A tryptophan in a surface loop, flanked by a proline, a valine and the side of a helix, marks the binding site on this DUF4291 domain-containing protein. Charged residues ring the patch, and a 90-residue helical minibinder is modelled against it. Every structure and every verdict on binding here comes from computation, not measurement.

Target sequence: MTVSSKPQVSLKTITAVEPYAEQAARWPQKGQHILAHYDEETITVYQAFKPSIAEYAVQNQQFGGDFKMTRMSWIKPNFCWMQYRSGWNTKYHQERTLAIRIPRLAFDTILSHAAHSTRFAGQEVRKKEDVQVRLQWDPDHLPTLPPTRAEHRRAIQLGLRDDILRKFATEWIVSIEDITDFVVEMRTRIEQGDSADLWTPSERVYVPADETIRQRIGLSSEVA

Starting binder: MSRRIIEIFYEIFERLFGRHFGRNGKYARRIFRVVFRLFLDENGGDLNEEAFLRAMKVFYRLLKRSFPKKVDKLEKEARPYVRKLLRERR

In silico complex, binder last:
């Protein structure tokens, strides 16, 4: 007898979950691709914070309080990459995961301002104050404890500051939800050796419509 | 379109929101502000008819995820006002 262990998800920011193994088998196996939970109009990104920041953000549906608008703040559209960085909410000052739903147009605006963290070949180093969005392509990670790199797949993260950060934090948010209970439930399954019963937000490749943005951020071609 | 037109639409939707959304009016108003601020910024502080209609579609789709029946009613009630405004701009 097979018993479903699908977690109940009733969230505005995450509308579907799938078994990790099933969806991961469909993703590109290598390269720089944006894996995200999105629909026609919105995309979800993640951040992890200490409780006081997370509680303010959920209550007010924007950032404020202890949130430092004067420091670069990083967002990730990939759930497992976020959880690698937060240690599935076990790391100091990353005890809460926020799912943050914004318009796709806002996300594409963020991408249009992106500069790579490492110097792009043939370009001079840009002045620090001129860069509002820093982009990194990092190794993606499998949902294991201890973490294991996905050998050939890259995940994006975006560092926001100045006017872009202000707009993200106070103008562009459709909804913010604290998904830590979901993260902890999934972490428990990994710890108990039930990684085959791991469910994560449904993610698929996100491709910005604007070709200039696609080239700027270095998206890989699909593998034939 | 100018920012003034957006302000007129905001006033119309504020009235309709009170009738249709009750306590959820704050959410509807936030979605309206998010969408229209974003579209105004992307279009240099002004919306032509095409950009305005696109913003309206995004606004309705975002609300429909939470309130499909209320959004259908809101869209129907708002339609004559939108049509009138667009005619006056020709």
């Amino acid at each position: 007898m097979t018993v479903s262990s699908k977690p109940q998800v009733s969230l505005k920011t995450i509308t579907a979950v799938e078994p990790y193994a099933e969806q991961a088998a469909r993703w590109p196996q290598k390269g720089q691709h944006i894996l995200a939970h999105y629909d026609e109009e919105t995309i979800t990104v993640y951040q992890a914070f200490k409780p006081s920041i997370a509680e303010y953000a959920v209550q007010n549906q924007q950032f404020g309080g202890d949130f430092k608008m004067t420091r670069m703040s990083w967002i990730k559209p990939n759930f497992c990459w976020m959880q690698y960085r937060s240690g599935w909410n076990t790391k100091y000052h990353q005890e809460r995961t926020l799912a943050i739903r914004i318009p796709r147009l806002a996300f594409d605006t963020i991408l249009s301002h992106a500069a790579h963290s490492t110097r792009f070949a043939g370009q001079e180093v840009r002045k620090k104050e001129d860069v509002q969005v820093r982009l990194q392509w990092d190794p993606d990670h499998l949902p294991t404890l201890p973490p294991t790199r996905a050998e050939h797949r890259r995940a994006i993260q975006l560092g926001l500051r100045d006017d872009i950060l202000r707009k993200f934090a106070t103008e562009w948010i459709v909804s913010i939800e604290d998904i830590t209970d979901f993260v902890v439930e999934m972490r428990t399954r990994i710890e108990q050796g039930d990684s085959a019963d791991l469910w994560t937000p449904s993610e698929r490749v996100y491709v910005p419509a604007d070709e200039t943005i696609r080239q700027r951020i270095g998206l890989s071609s699909e593998v034939a | 379109m100018s920012r003034r037109i957006i302000e007129i639409f905001y006033e119309i939707f504020e009235r309709l929101f009170g009738r249709h959304f009750g306590r959820n009016g704050k959410y509807a108003r936030r979605i309206f502000r998010v969408v229209f601020r974003l579209f105004l910024d992307e279009n240099g502080g002004d919306l032509n008819e095409e950009a305005f209609l696109r913003a309206m579609k995004v606004f309705y789709r975002l609300l429909k995820r939470s309130f499909p029946k209320k959004v259908d009613k809101l869209e129907k009630e708002a339609r004559p006002y939108v049509r009138k405004l667009l005619r006056e701009r020709r």

Binder helix 2 lies across target P103, W172 and V174, while helix 3 faces the acidic target stretch D39, E40 and E41. Each candidate mutates the incumbent, the best design so far, and is compared with it.

## Candidate 1

I31→V/R61→Y is predicted to destabilize the complex severely. In the starting binder, I31 rests on target V174, and R61 forms salt bridges with target E40 and E41. Valine shortens the first side chain and tyrosine removes the charge of the second. No reliable pose emerges, and the two effects cannot be separated.

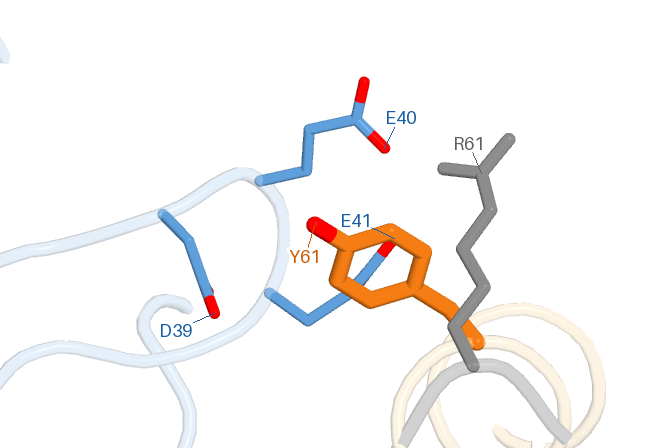
R61→Y overlaid on the earlier pose near target D39, E40 and E41, with the old side chain gray, the new one orange and target residues blue. Only one of the repeated predictions is pictured each time, with dashes for its possible hydrogen bonds; the text goes by what most predictions agree on, which may be fewer bonds.

## Candidate 2

With L62→I, the modelled interface improves. The helix 3 leucine touches target E41, whereas isoleucine, branching closer to the backbone, also reaches target T42. Binder Y27 gains contacts with target K12 and R101, and binder R65 hydrogen-bonds to the target K12 backbone, suggesting that the binder settles more snugly. This becomes the incumbent.

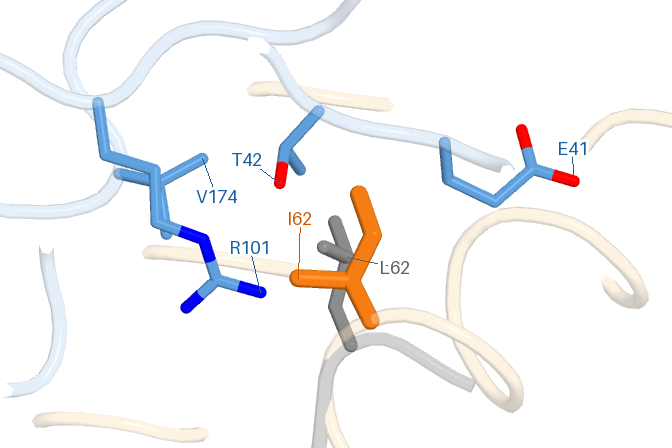
L62→I with target E41, T42, R101 and V174.

## Candidate 3

The modelled interface deteriorates sharply with V58→Y. The helix 3 valine touches only target E41. Tyrosine extends to target P103 and L105 and hydrogen-bonds to nearby backbone, but binder R30 and R65 lose their backbone hydrogen bonds to target V174 and K12. The ring may wedge the binder out of its seat, despite its own added contacts.

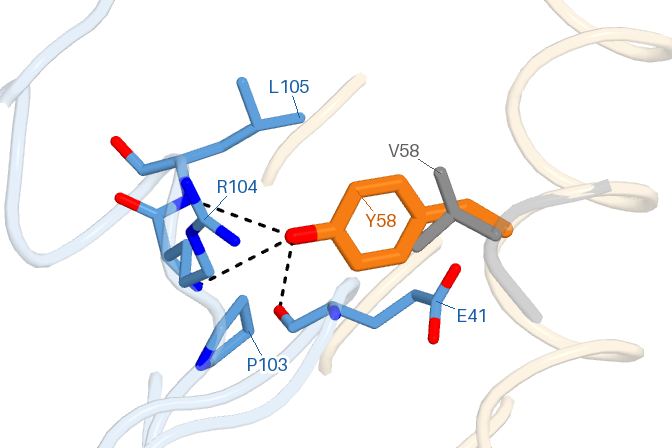
V58→Y with target E41, P103, R104 and L105.

## Candidate 4

L38→A brings a large predicted destabilization. The helix 2 leucine nestles among target P103, L105, A106 and W172, of which alanine retains only P103. New contacts by neighboring binder residues, including a salt bridge from R37 to target E171, apparently cannot make up for an underfilled hydrophobic pocket.

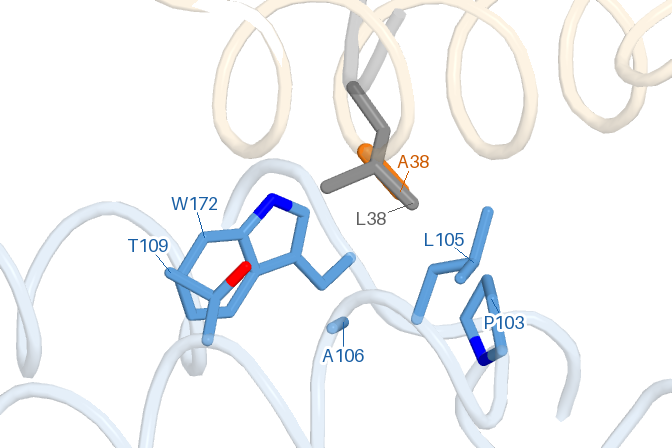
L38→A with target P103, L105, A106, T109 and W172.

## Candidate 5

L38→N/D41→N is also predicted to destabilize the complex greatly, leaving no trustworthy pose. One mutation offers a polar amide to the nonpolar pocket, and the other removes the charge that pairs binder D41 with target K167. Candidate 4 makes the loss of leucine a plausible cause, though it is not isolated here.

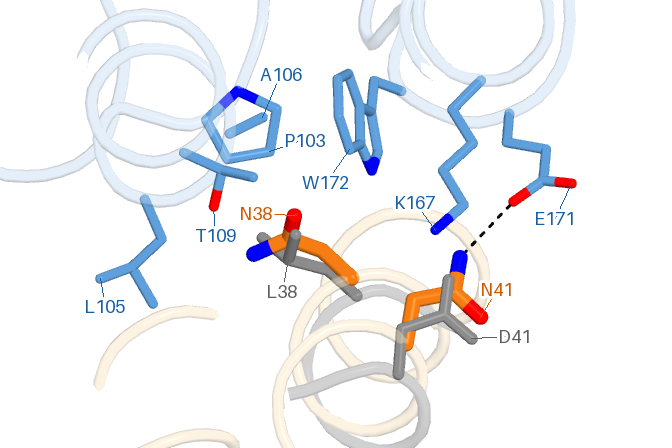
L38→N/D41→N with target P103, L105, A106, T109, K167, E171 and W172.

## Candidate 6

V34→I leaves the modelled interface about as good as before. Isoleucine keeps this helix 2 position against target P103 and W172 and adds V174, while binder Y27 loses touch with target K12 and R101. The extra carbon seems to fit without net benefit, and the incumbent stays.

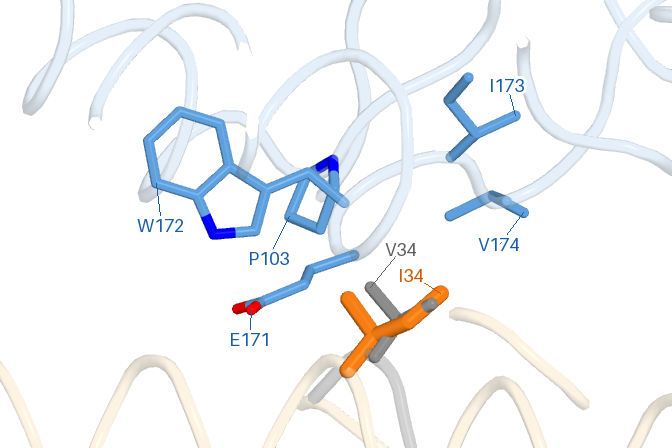
V34→I with target P103, E171, W172, I173 and V174.

## Candidate 7

Under Y27→H/V58→Y, the modelled interface deteriorates heavily. In helix 2, histidine keeps the tyrosine's contact with target V174 but not those with K12 and R101. Binder Y58 again reaches target P103 and L105, and the same backbone hydrogen bonds vanish as in candidate 3. Since V58→Y is costly alone, little can be concluded about histidine.

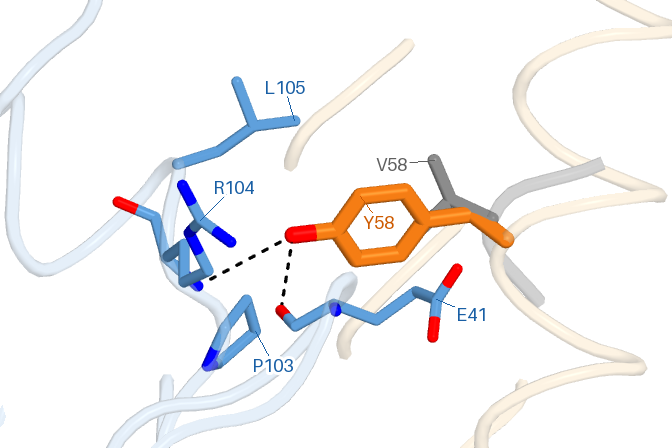
V58→Y with target E41, P103, R104 and L105.

## Candidate 8

A steep loss of predicted stability follows I31→M/L38→Y, and the binder cannot be placed with confidence. Flexible methionine replaces the branched side chain on target V174, and tyrosine may be too bulky for the pocket beside target W172. Either could be responsible.

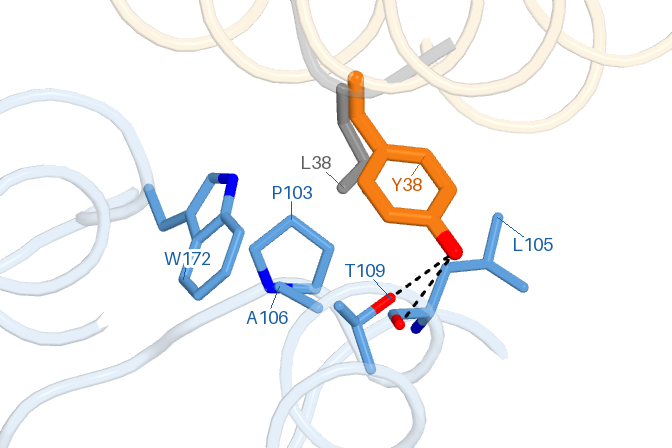
L38→Y with target P103, L105, A106, T109 and W172.

## Candidate 9

D41→E makes no real difference to predicted stability. The longer acid on binder helix 2 keeps both the salt bridge with target K167 and the uneasy proximity to negatively charged target E171, so the charge balance is probably unchanged. The mutation is not kept.

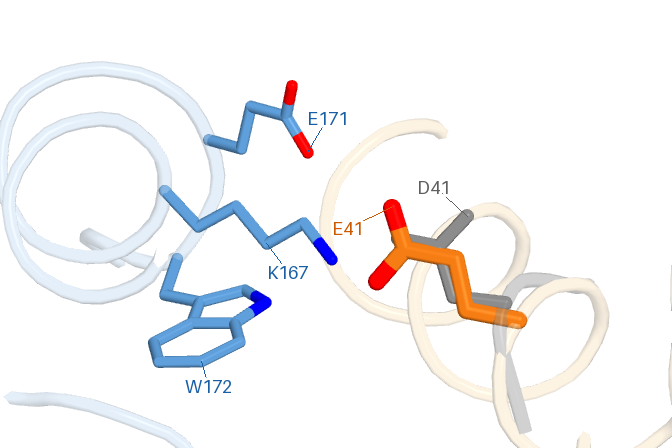
D41→E with target K167, E171 and W172.

## Candidate 10

I62→K/R65→K is predicted to destabilize the complex drastically, with no dependable pose. Binder I62 normally fits against target E41 and T42, while binder R65 pairs with target D39 and bonds to the K12 backbone. Lysine at 62 adds charge near target R101, and at 65 it lacks arginine's broad hydrogen-bonding group. Both may contribute.

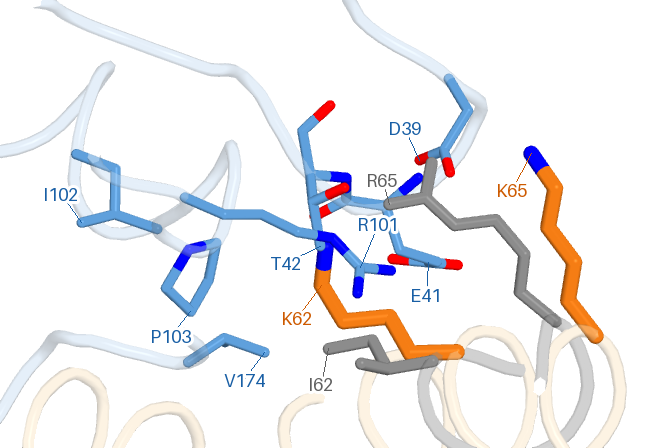
I62→K/R65→K overlaid on the earlier pose near target D39, E41, T42, R101, I102, P103 and V174.

## Candidate 11

The modelled interface deteriorates badly with R37→S/I62→D, and no convincing pose remains. Serine is probably too short to keep binder R37's contact with target E171, and aspartate would bring negative charge against target E41. Together with candidate 10, this suggests that binder position 62 prefers a nonpolar side chain, although both candidates carry a second mutation.

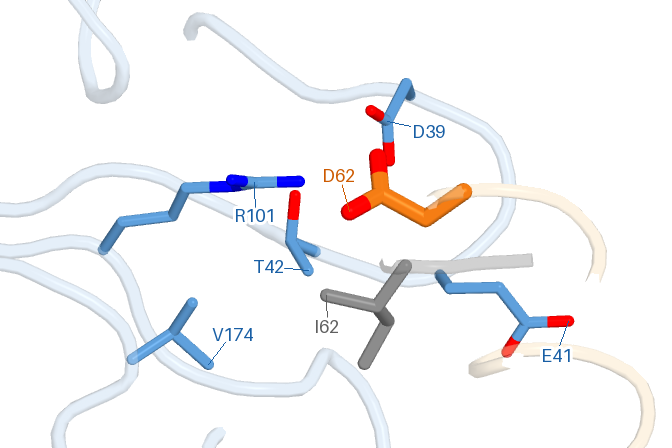
I62→D overlaid on the earlier pose near target D39, E41, T42, R101 and V174.

## Candidate 12

V34→Y is predicted to destabilize the complex. The binder adopts a different pose, with its tyrosine against target Y20, A21, A24, A25 and L142 and hydrogen-bonded to Q29 and R153. The original space by target P103 and W172 presumably accommodates valine or isoleucine but not an aromatic ring.

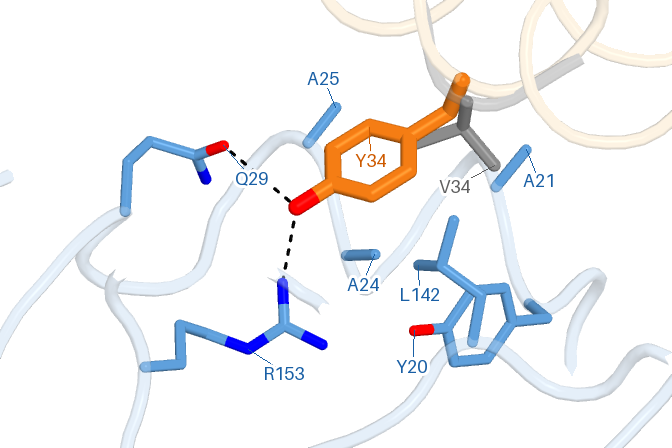
V34→Y with the earlier binder overlaid on this candidate's pose, showing target Y20, A21, A24, A25, Q29, L142 and R153.

## Candidate 13

D41→Y/S66→D is predicted to stabilize the complex. Binder position 41 gives up its salt bridge with target K167 and sheds the like-charge pairing with E171. Its ring now lies against target T109, K167 and W172 and hydrogen-bonds to H113. On helix 3, where binder S66 has no lasting contact, aspartate forms a salt bridge with target R101. Both changes make chemical sense, but neither is tested alone. The pair is carried forward in the new incumbent.

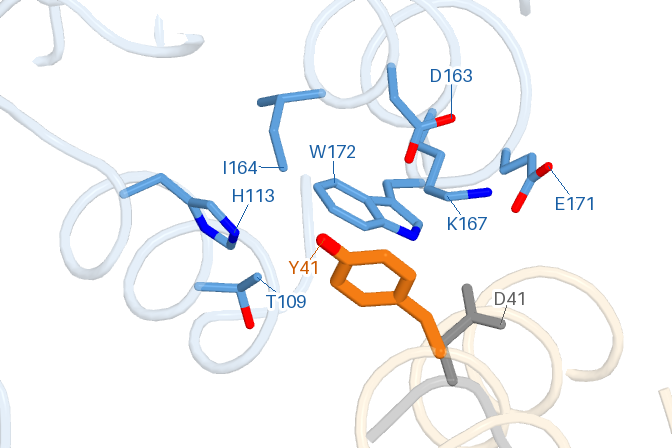
D41→Y with target T109, H113, D163, I164, K167, E171 and W172.

## Candidate 14

With E42→K/D72→E, the modelled interface deteriorates. Lysine on helix 2 still touches target L105 and T109 but loses the glutamate's hydrogen bond to T109. Binder position 72, in helix 4, has no persistent target contact in either form. That makes position 42 the likelier cause, though unproven.

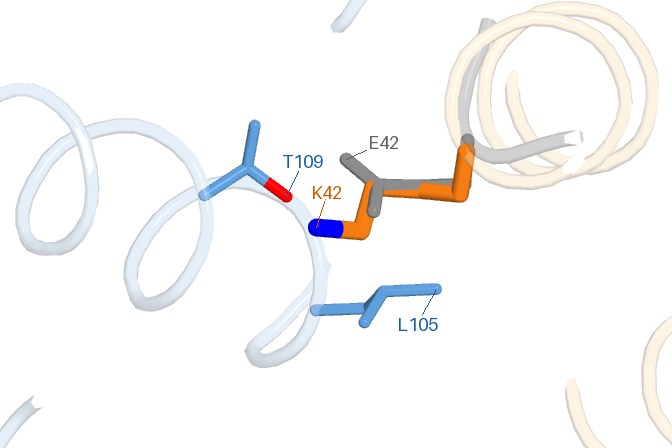
E42→K with target L105 and T109.

## Candidate 15

Predicted stability holds roughly level with R30→K/R61→G, so the incumbent stands. Lysine on helix 2 trades the arginine's hydrogen bond to the target V174 backbone for bonds to the Q61 and I173 backbone. Glycine forfeits the salt bridges with target E40 and E41 and only grazes E41. Those bridges appear dispensable here, so their loss alone may not explain candidate 1.

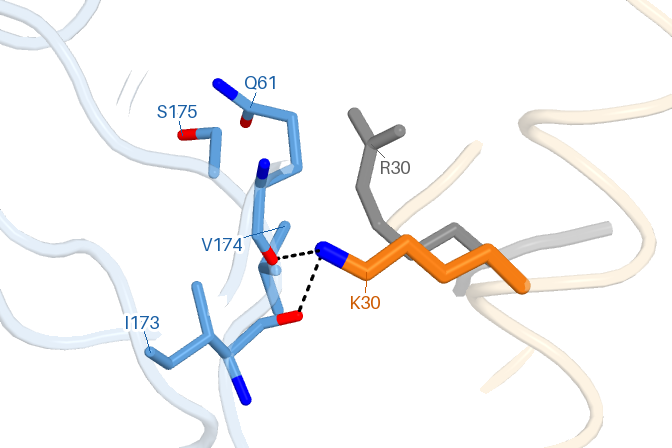
R30→K with target Q61, I173, V174 and S175.

## What the predictions favor

The best design is candidate 13, carrying D41→Y/L62→I/S66→D relative to the start. Its modelled interface is much improved over the starting one and is predicted with confidence.

Final binder: MSRRIIEIFYEIFERLFGRHFGRNGKYARRIFRVVFRLFLYENGGDLNEEAFLRAMKVFYRILKRDFPKKVDKLEKEARPYVRKLLRERR

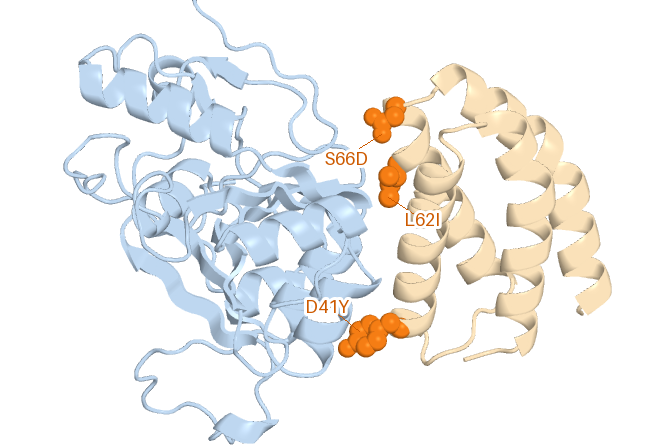
The final complex, with the target pale blue, the binder pale orange and side chains that differ from the start as orange spheres.

The predictions favor a closely sized hydrophobic face on binder helix 2: leucine at 38 in the pocket of target P103, L105, A106 and W172, and valine or isoleucine at 34. Binder I31 covers target V174, though it is never varied alone. On helix 3, they favor compact valine at 58 and isoleucine at 62, against target E41 and T42.

At the rim, the favored combination is binder Y41 against target W172 and H113 together with binder D66 opposite target R101. Binder E42 and R65 look worth keeping for their bonds to target T109 and D39, while positions 30 and 61 seem more forgiving.

The predictions argue against shrinking binder position 38 or placing tyrosine at 34 or 58. Less conclusively, they also disfavor polar or aromatic residues at 38, charge at 62 and lysine at 42.